Student: What surface does this minibinder cover on its target, a DUF2505 domain-containing protein from Actinomycetota?

The target sequence is: MRRSGSSAETGYHSPVGRIGKTSLMEILCKHTFDAPIEACWDMFHDPASHEAKFIAMGHRDLEVISCDETETSLRIVIDRLVDVEVPGFAKRIIKPTNTLRSTDEWRSNGDGTYSGNFELVTKGVPIQITGSTALAQAAGKKSATPTLYEVRIELSVNVPLIGGKIANFSKGIVTDQLEMEFKLGDDWLASH

The starting binder is: GGRMSRRERERRRMLARIKELMIFLLYTMAIYKRQGRLTPELEREIMDDLRELAELYEEVEAQ

A model of the two together, with the target as the first chain:
Amino acid sequence: MRRSGSSAETGYHSPVGRIGKTSLMEILCKHTFDAPIEACWDMFHDPASHEAKFIAMGHRDLEVISCDETETSLRIVIDRLVDVEVPGFAKRIIKPTNTLRSTDEWRSNGDGTYSGNFELVTKGVPIQITGSTALAQAAGKKSATPTLYEVRIELSVNVPLIGGKIANFSKGIVTDQLEMEFKLGDDWLASH
Amino acid sequence: GGRMSRRERERRRMLARIKELMIFLLYTMAIYKRQGRLTPELEREIMDDLRELAELYEEVEAQ
Repeated sequence: MRRSGSSAETGYHSPVGRIGKTSLMEILCKHTFDAPIEACWDMFHDPASHEAKFIAMGHRDLEVISCDETETSLRIVIDRLVDVEVPGFAKRIIKPTNTLRSTDEWRSNGDGTYSGNFELVTKGVPIQITGSTALAQAAGKKSATPTLYEVRIELSVNVPLIGGKIANFSKGIVTDQLEMEFKLGDDWLASH
Repeated sequence: GGRMSRRERERRRMLARIKELMIFLLYTMAIYKRQGRLTPELEREIMDDLRELAELYEEVEAQ
């Protein structure tokens, strides 16, 4: 279930009109965590929260490729396997098991706010999901709730002429994935 | 050799991109399915798009 502070916005560009063209789509999602900003930072700065997210999503064979943590930053790269059902007409073209790689970076900005970047890459996938994140306290006391969470996504789509419909599906699916991640974040904060 | 025409490089790039988009759609459908959010309507729409991409792939491949 979506929290009241969540929203999805997109900066839609024309989908690919020719093979080999790149189309860019921008999605802006906002969420409010019912927790102080320092608790939200602790979550995103903690490598365990990133692993728990993918486990909760049902991904398997997680492997932390690298994890670079300082008091003010985190960079974590995680591989995991995702299985897909491949319809009969596509079995000659597509493999059923593939590796997804996520890179997540977070940093303290030094002014009581926090920001990050992320990238999701699937080996052999032309659609790159990258984005930026920001945490800021709602107006008022530093220890107060809620914490504002913004996610800005750039979706690069290198699609054939049929791309407009597919781009709309990609937007919806990315938005729904973010809402699931928002809920997982809410759950983490409630139990940590 | 090591040289390939510009037209053949573009053809190979097109095939790779079609395949990669099909993989993206399949992963996306799998995520919706695990979340319990894959409606029959959404599944049909994604499957129709996958069929179109597979046909395009075969058309480009046959050139």

Tutor: It covers a largely hydrophobic surface of helices, strands and loops. Binder helix 1 lies against target residues including V84, I94, I127 and I173, while helix 2 covers target F89 and F169 and forms salt bridges with R92. All structures and binding effects here are computed, and none has been tested experimentally.

Student: How does the candidate L21Y + M47Y compare with the start?

Tutor: It probably matches it, so the start remains the running best. On helix 1, Y21 keeps target V159 and I166 but trades I127 for V157. On helix 2, Y47 keeps target P87 and loses F89. The larger rings seem to rearrange the packing without adding to it.

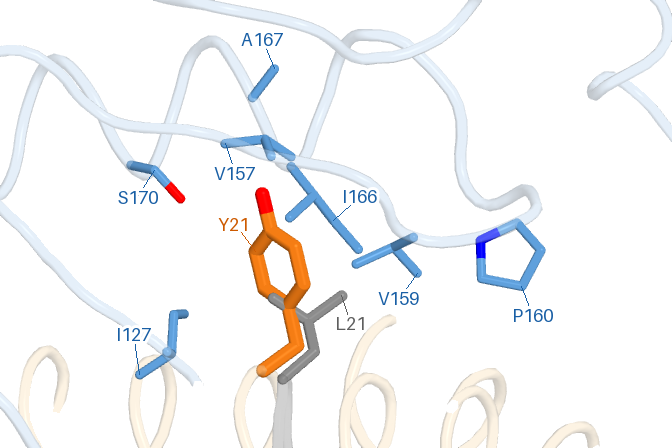
L21Y is shown near target I127, V157, V159 and I166, with the old side chain gray, the new one orange and target residues blue. Only one of the repeated predictions is pictured each time, with dashes for its possible hydrogen bonds; the text counts only contacts that most of the models share.

Student: In what direction, if any, would E20F + L42K move binding?

Tutor: Upward, by prediction, and this becomes the running best. Binder E20 lies against target V125 and P126, whereas F20 touches V125 and I129, nonpolar neighbors that plausibly suit a ring better than a charge. On helix 2, K42 gives up leucine's contact with target F169. Neither mutation is tested alone.

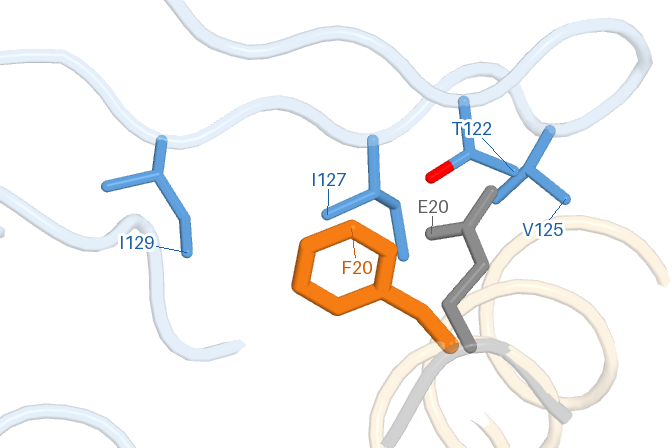
E20F is shown near target V125, I127 and I129, with the old binder laid onto the new pose.

Student: Does R17N + E52Q + V60W improve binding, or is it a liability?

Tutor: Neither; it is predicted to be neutral and is not kept. N17 leaves target I127 to touch V157 and hydrogen-bond to Q128, while Q52 loses the salt bridge to target K165. These changes may offset each other. Binder position 60 makes no consistent contact with either side chain here.

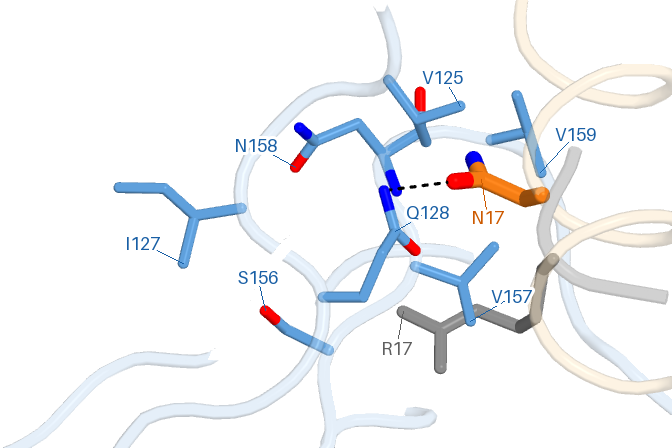
R17N is shown beside target I127, Q128 and V157.

Student: Does F24T + T28N weaken the interaction?

Tutor: No, the modelled interaction tightens, and both mutations carry forward. Both sit on helix 1, where the smaller T24 still touches target I173. T28 only grazes target I173 and Q177, but N28 hydrogen-bonds to the I173 backbone and rests against M180. Binder Y27 also gains a hydrogen bond to the target M57 backbone. Less bulk and a longer polar side chain may together seat the helix better.

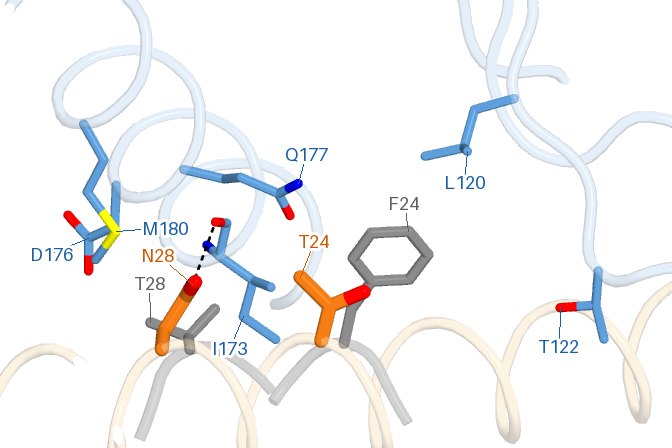
F24T + T28N is shown with target I173, Q177 and M180.

Student: How does E10N + R17P + E59K fare against the running best?

Tutor: It probably binds about as well, and the running best stands. N10 loses target N158, K59 loses target I162, and P17 exchanges a hydrogen bond to the target S156 backbone for contact with I127. Proline usually strains a helix, and the contacts don't explain why it is tolerated.

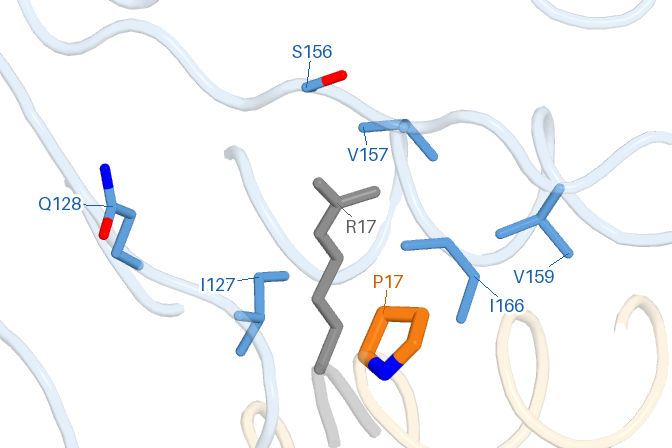
R17P is shown near target I127 and S156.

Student: Which way, if any, would Y27I + R34H move binding?

Tutor: Predicted binding stays put, so the pair is set aside. I27 loses tyrosine's hydrogen bond to the target M57 backbone but has hydrophobic partners in V82 and L100. H34 settles against target M57 and G58, which arginine only brushes. The new packing may make up for the lost bond.

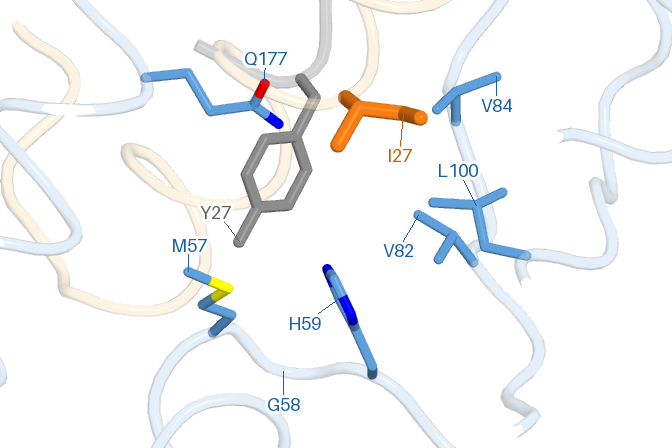
Y27I is shown among target M57, H59, V82 and L100.

Student: Is M22F + N28F an improvement or a liability?

Tutor: It is a large predicted liability and is dropped. Binder M22 lies against target I93 and I94; F22 keeps I94 but shifts to F89 and A90. F28 touches target I173 and Q177, yet its ring cannot make asparagine's hydrogen bond to the backbone. That loss, or the bulk of either ring, could be responsible.

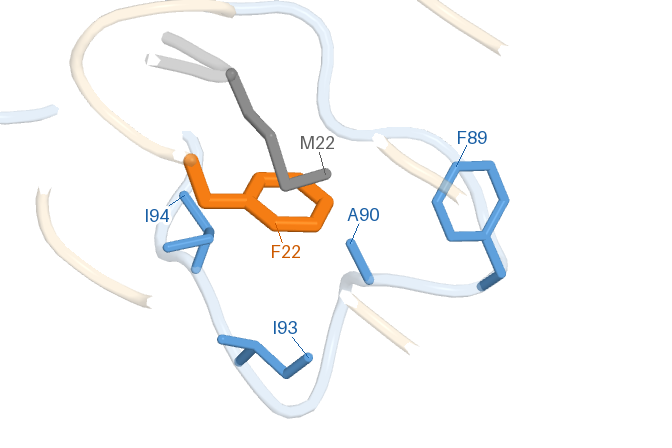
M22F is shown with target F89, A90, I93 and I94.

Student: Does I23Y + L26I weaken the interaction?

Tutor: Yes, it is expected to, so neither mutation stays. On helix 1, Y23 keeps target I94 and N98 and adds V82, V84 and L100. I26 keeps target V84, V86 and P87 and adds I94. Elsewhere, though, binder I18, L56 and V60 lose target I166, F169 and I162, respectively. Extra bulk on one side may lift the binder off the other.

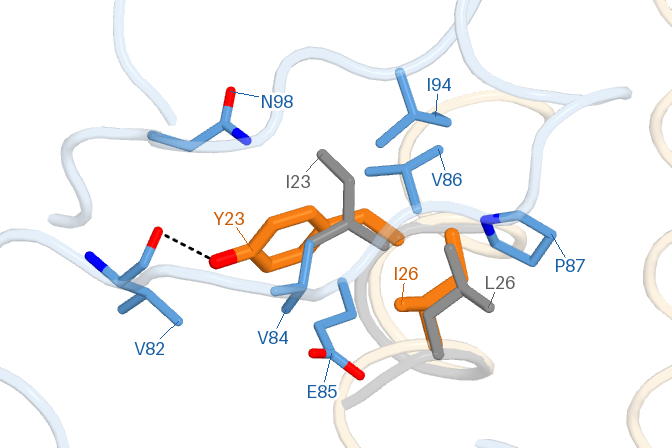
I23Y + L26I is shown against target V82, V84, V86, P87, I94 and N98.

Student: How does Y27F + N28Y compare with the running best?

Tutor: It probably underperforms by a wide margin and is discarded. F27 keeps target V82 but, lacking the hydroxyl, loses the hydrogen bond to the M57 backbone. Y28 keeps target M180 and loses the bond to the I173 backbone. Binder Y32 also loses its bond to target D176. Both candidates with a ring at 28 fare poorly, which casts suspicion on that change without isolating it.

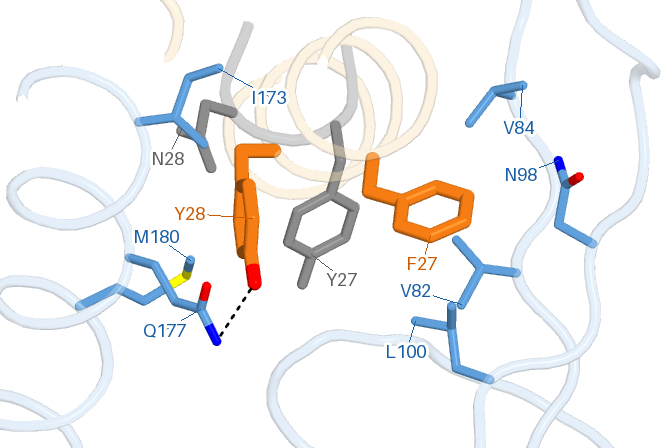
Y27F + N28Y is shown near target V82, I173 and M180.

Student: In what direction, if any, does L21M + R51P take binding?

Tutor: Downward, in the predictions, so the running best holds. M21 adds target I166 and F169 to leucine's contacts with S170 and I173, and P51 touches target F89 as arginine does. Proline may distort helix 2, which would fit binder M47 losing target P87. Binder Y27 also loses target M57, and M21 could share the blame.

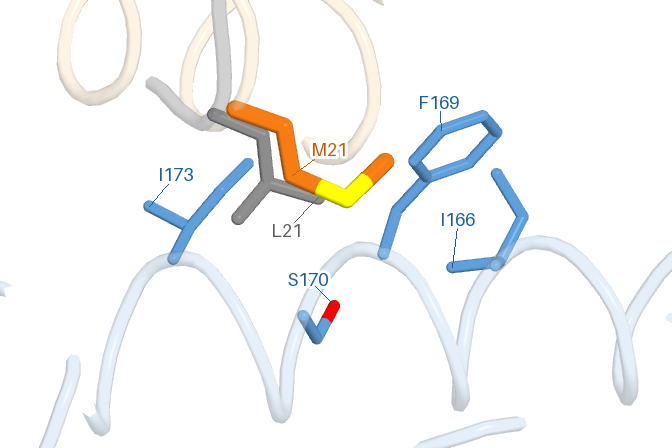
L21M is shown beside target I166, F169, S170 and I173.

Student: Does A16E + M22F + M47Y help binding or hurt it?

Tutor: It hurts predicted binding severely and is not kept. E16 reaches target P126 and I127, where alanine makes little contact. F22 again loses target I93, and Y47 again loses F89. M47Y also appears in a neutral candidate, whereas both candidates with M22F fall sharply. I infer that flexible methionine fits here better than a rigid ring, though M22F never comes alone.

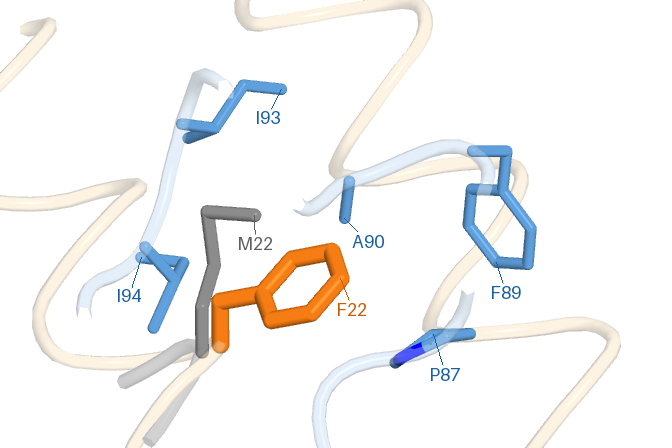
M22F is shown near target P87, F89, A90, I93 and I94.

Student: Does R17Q + Y27I + K42L weaken the interaction?

Tutor: No, it is predicted to tighten, giving a new running best. Q17 keeps arginine's hydrogen bond to the target S156 backbone and adds contact with I127 and I166. I27 retains target V82 while giving up M57 and H59. L42 restores the starting residue and, like lysine, makes no lasting contact here. An uncharged residue at 17 may suit its hydrophobic neighbors, but the credit belongs to the combination.

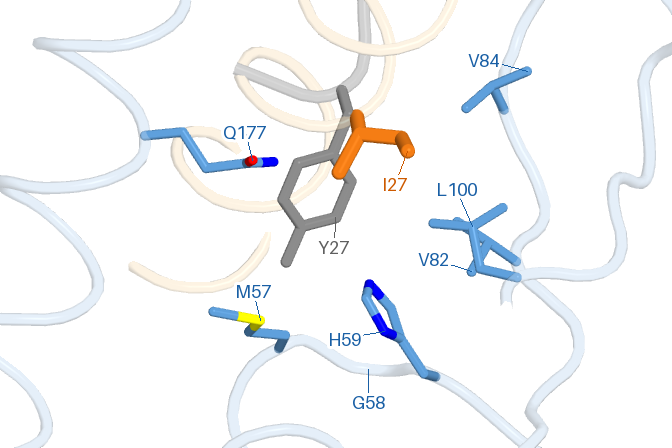
Y27I is shown with target M57, H59 and V82.

Student: How does Q17M + R34K measure up to that running best?

Tutor: It probably matches it and is not adopted. M17 touches target I127 and L155 without the bond to S156. K34 stays against target M57 and G58 without arginine's bond to the A56 backbone. Neither hydrogen bond looks essential.

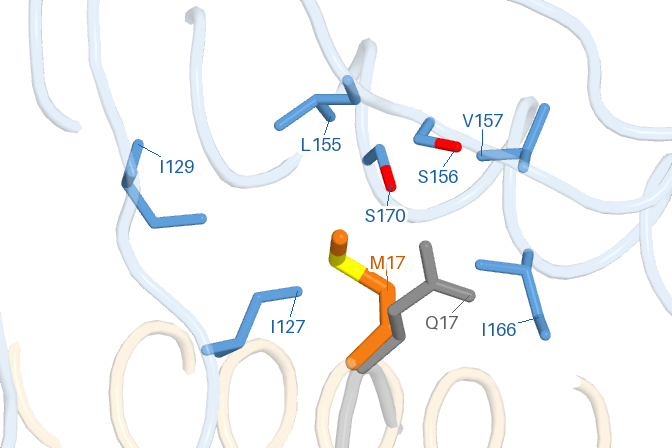
Q17M is shown near target I127, L155, S156 and I166.

Student: Where, if anywhere, would Q17I + M29D move binding?

Tutor: Computed binding stays level, so nothing carries forward. I17 keeps target I127 but loses I166 and S156. Binder M29 only skims target E85, and D29 has no stable partner, which may be why a charge is tolerated there.

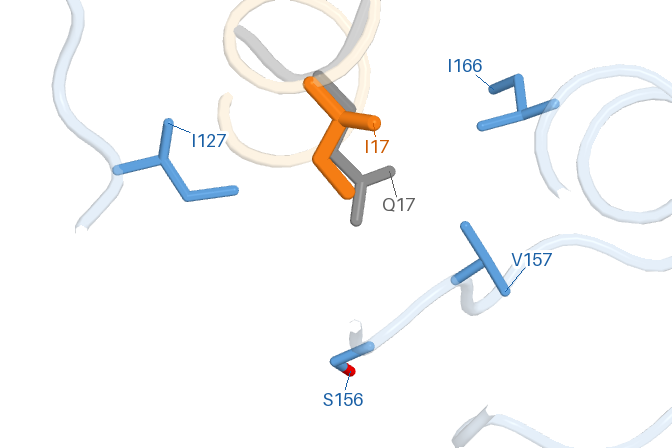
Q17I is shown beside target I127, S156 and I166.

Student: Does M14E + Q35T improve binding, or is it a liability?

Tutor: Neither, by prediction, and the running best stays. E14 keeps methionine's contacts with target N158 and I162 but loses I166. At the end of helix 1, T35 gives up only a faint contact with target L184. Both losses appear affordable.

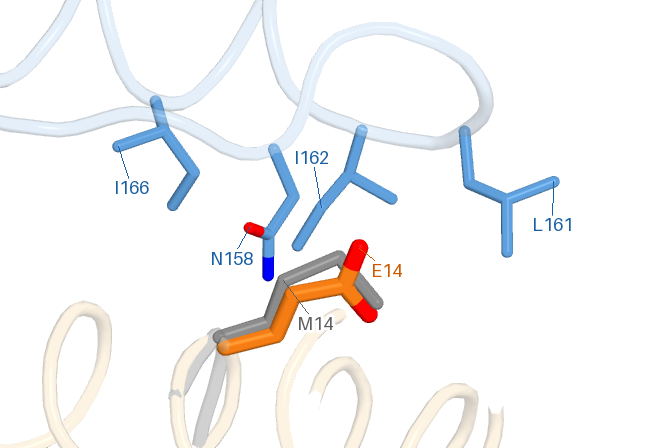
M14E is shown with target N158, I162 and I166.

Student: Does I27H + E59K weaken the interaction?

Tutor: No, the modelled interaction is essentially unaffected, and the running best is unchanged. H27 keeps target V82 and adds hydrogen bonds to H59 and Q177. K59 reaches target I162, which glutamate does not in this comparison. The new bonds may merely repay the cost of taking polar groups out of water.

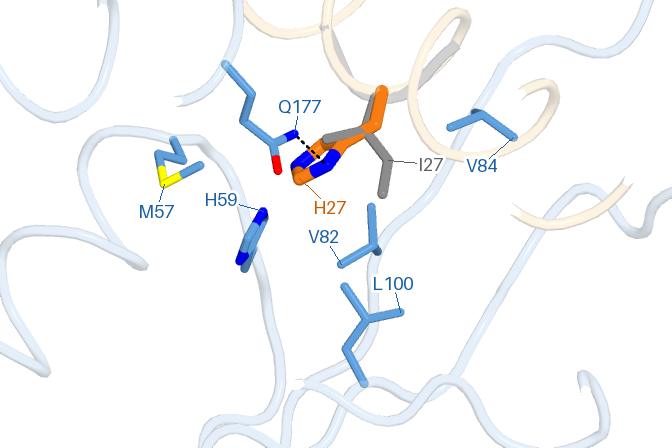
I27H is shown among target H59, V82 and Q177.

Student: How does E10N + M14H + R37Y compare with the running best?

Tutor: It probably binds far less well and is rejected. In the running best, E10 hardly reaches the target, M14 lies against target N158, I162 and I166, and loop residue R37 sits near the like charge of target K183. The candidate cannot be placed reliably on the target, so there are no new contacts to explain the drop.

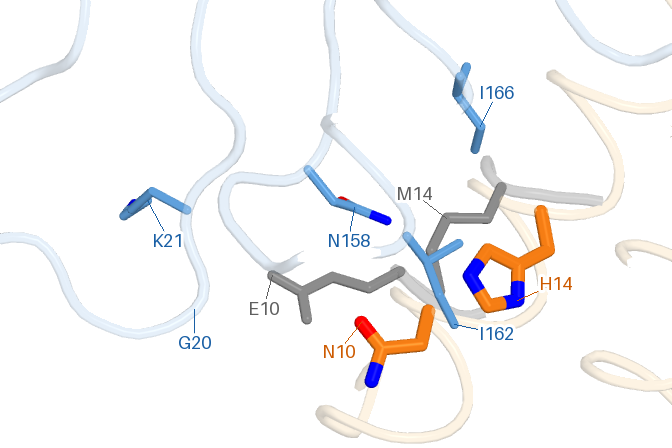
E10N + M14H is shown near target G20, K21, N158, I162 and I166, with the variant laid onto the earlier design's pose.

Student: Which design is best overall?

Tutor: The one carrying R17Q + E20F + F24T + Y27I + T28N relative to the start. Its predicted binding is far better than the start's, and its interface is modelled with confidence.

Its sequence is: GGRMSRRERERRRMLAQIKFLMITLLINMAIYKRQGRLTPELEREIMDDLRELAELYEEVEAQ

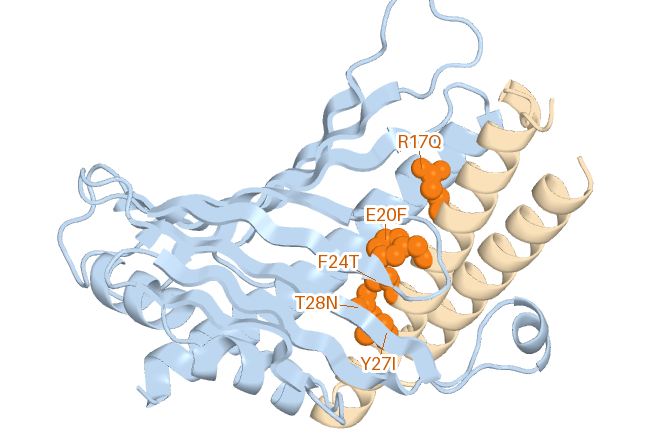
The whole final complex is shown with the target pale blue, the binder pale orange and side chains that differ from the start as orange spheres.

Student: What does this target want from a binder?

Tutor: The predictions favor a hydrophobic face on helix 1. Binder F20 meets target L120, I127 and I129; L21 meets F169 and I173; M22 and I23 meet I94; and L26 meets V84 and V86. Beside that face they favor compact polar residues, with binder T24 against target I173 and N28 hydrogen-bonded to the I173 backbone and Q177.

On helix 2, nonpolar L50, A54 and L53 cover target F89 and F169. Complementary charges complete the interface, with binder E58 and E61 pairing with target R92, and K33 on helix 1 with target E85. Binder positions 17 and 27 accept varied side chains.

The predictions disfavor candidates with aromatic rings at 22 or 28, tyrosine at 23 or proline at 51, as well as E10N + M14H + R37Y, although each warning rests on combined mutations. Added contacts at one position do not reliably improve predicted binding, so check what the rest of the interface gives up.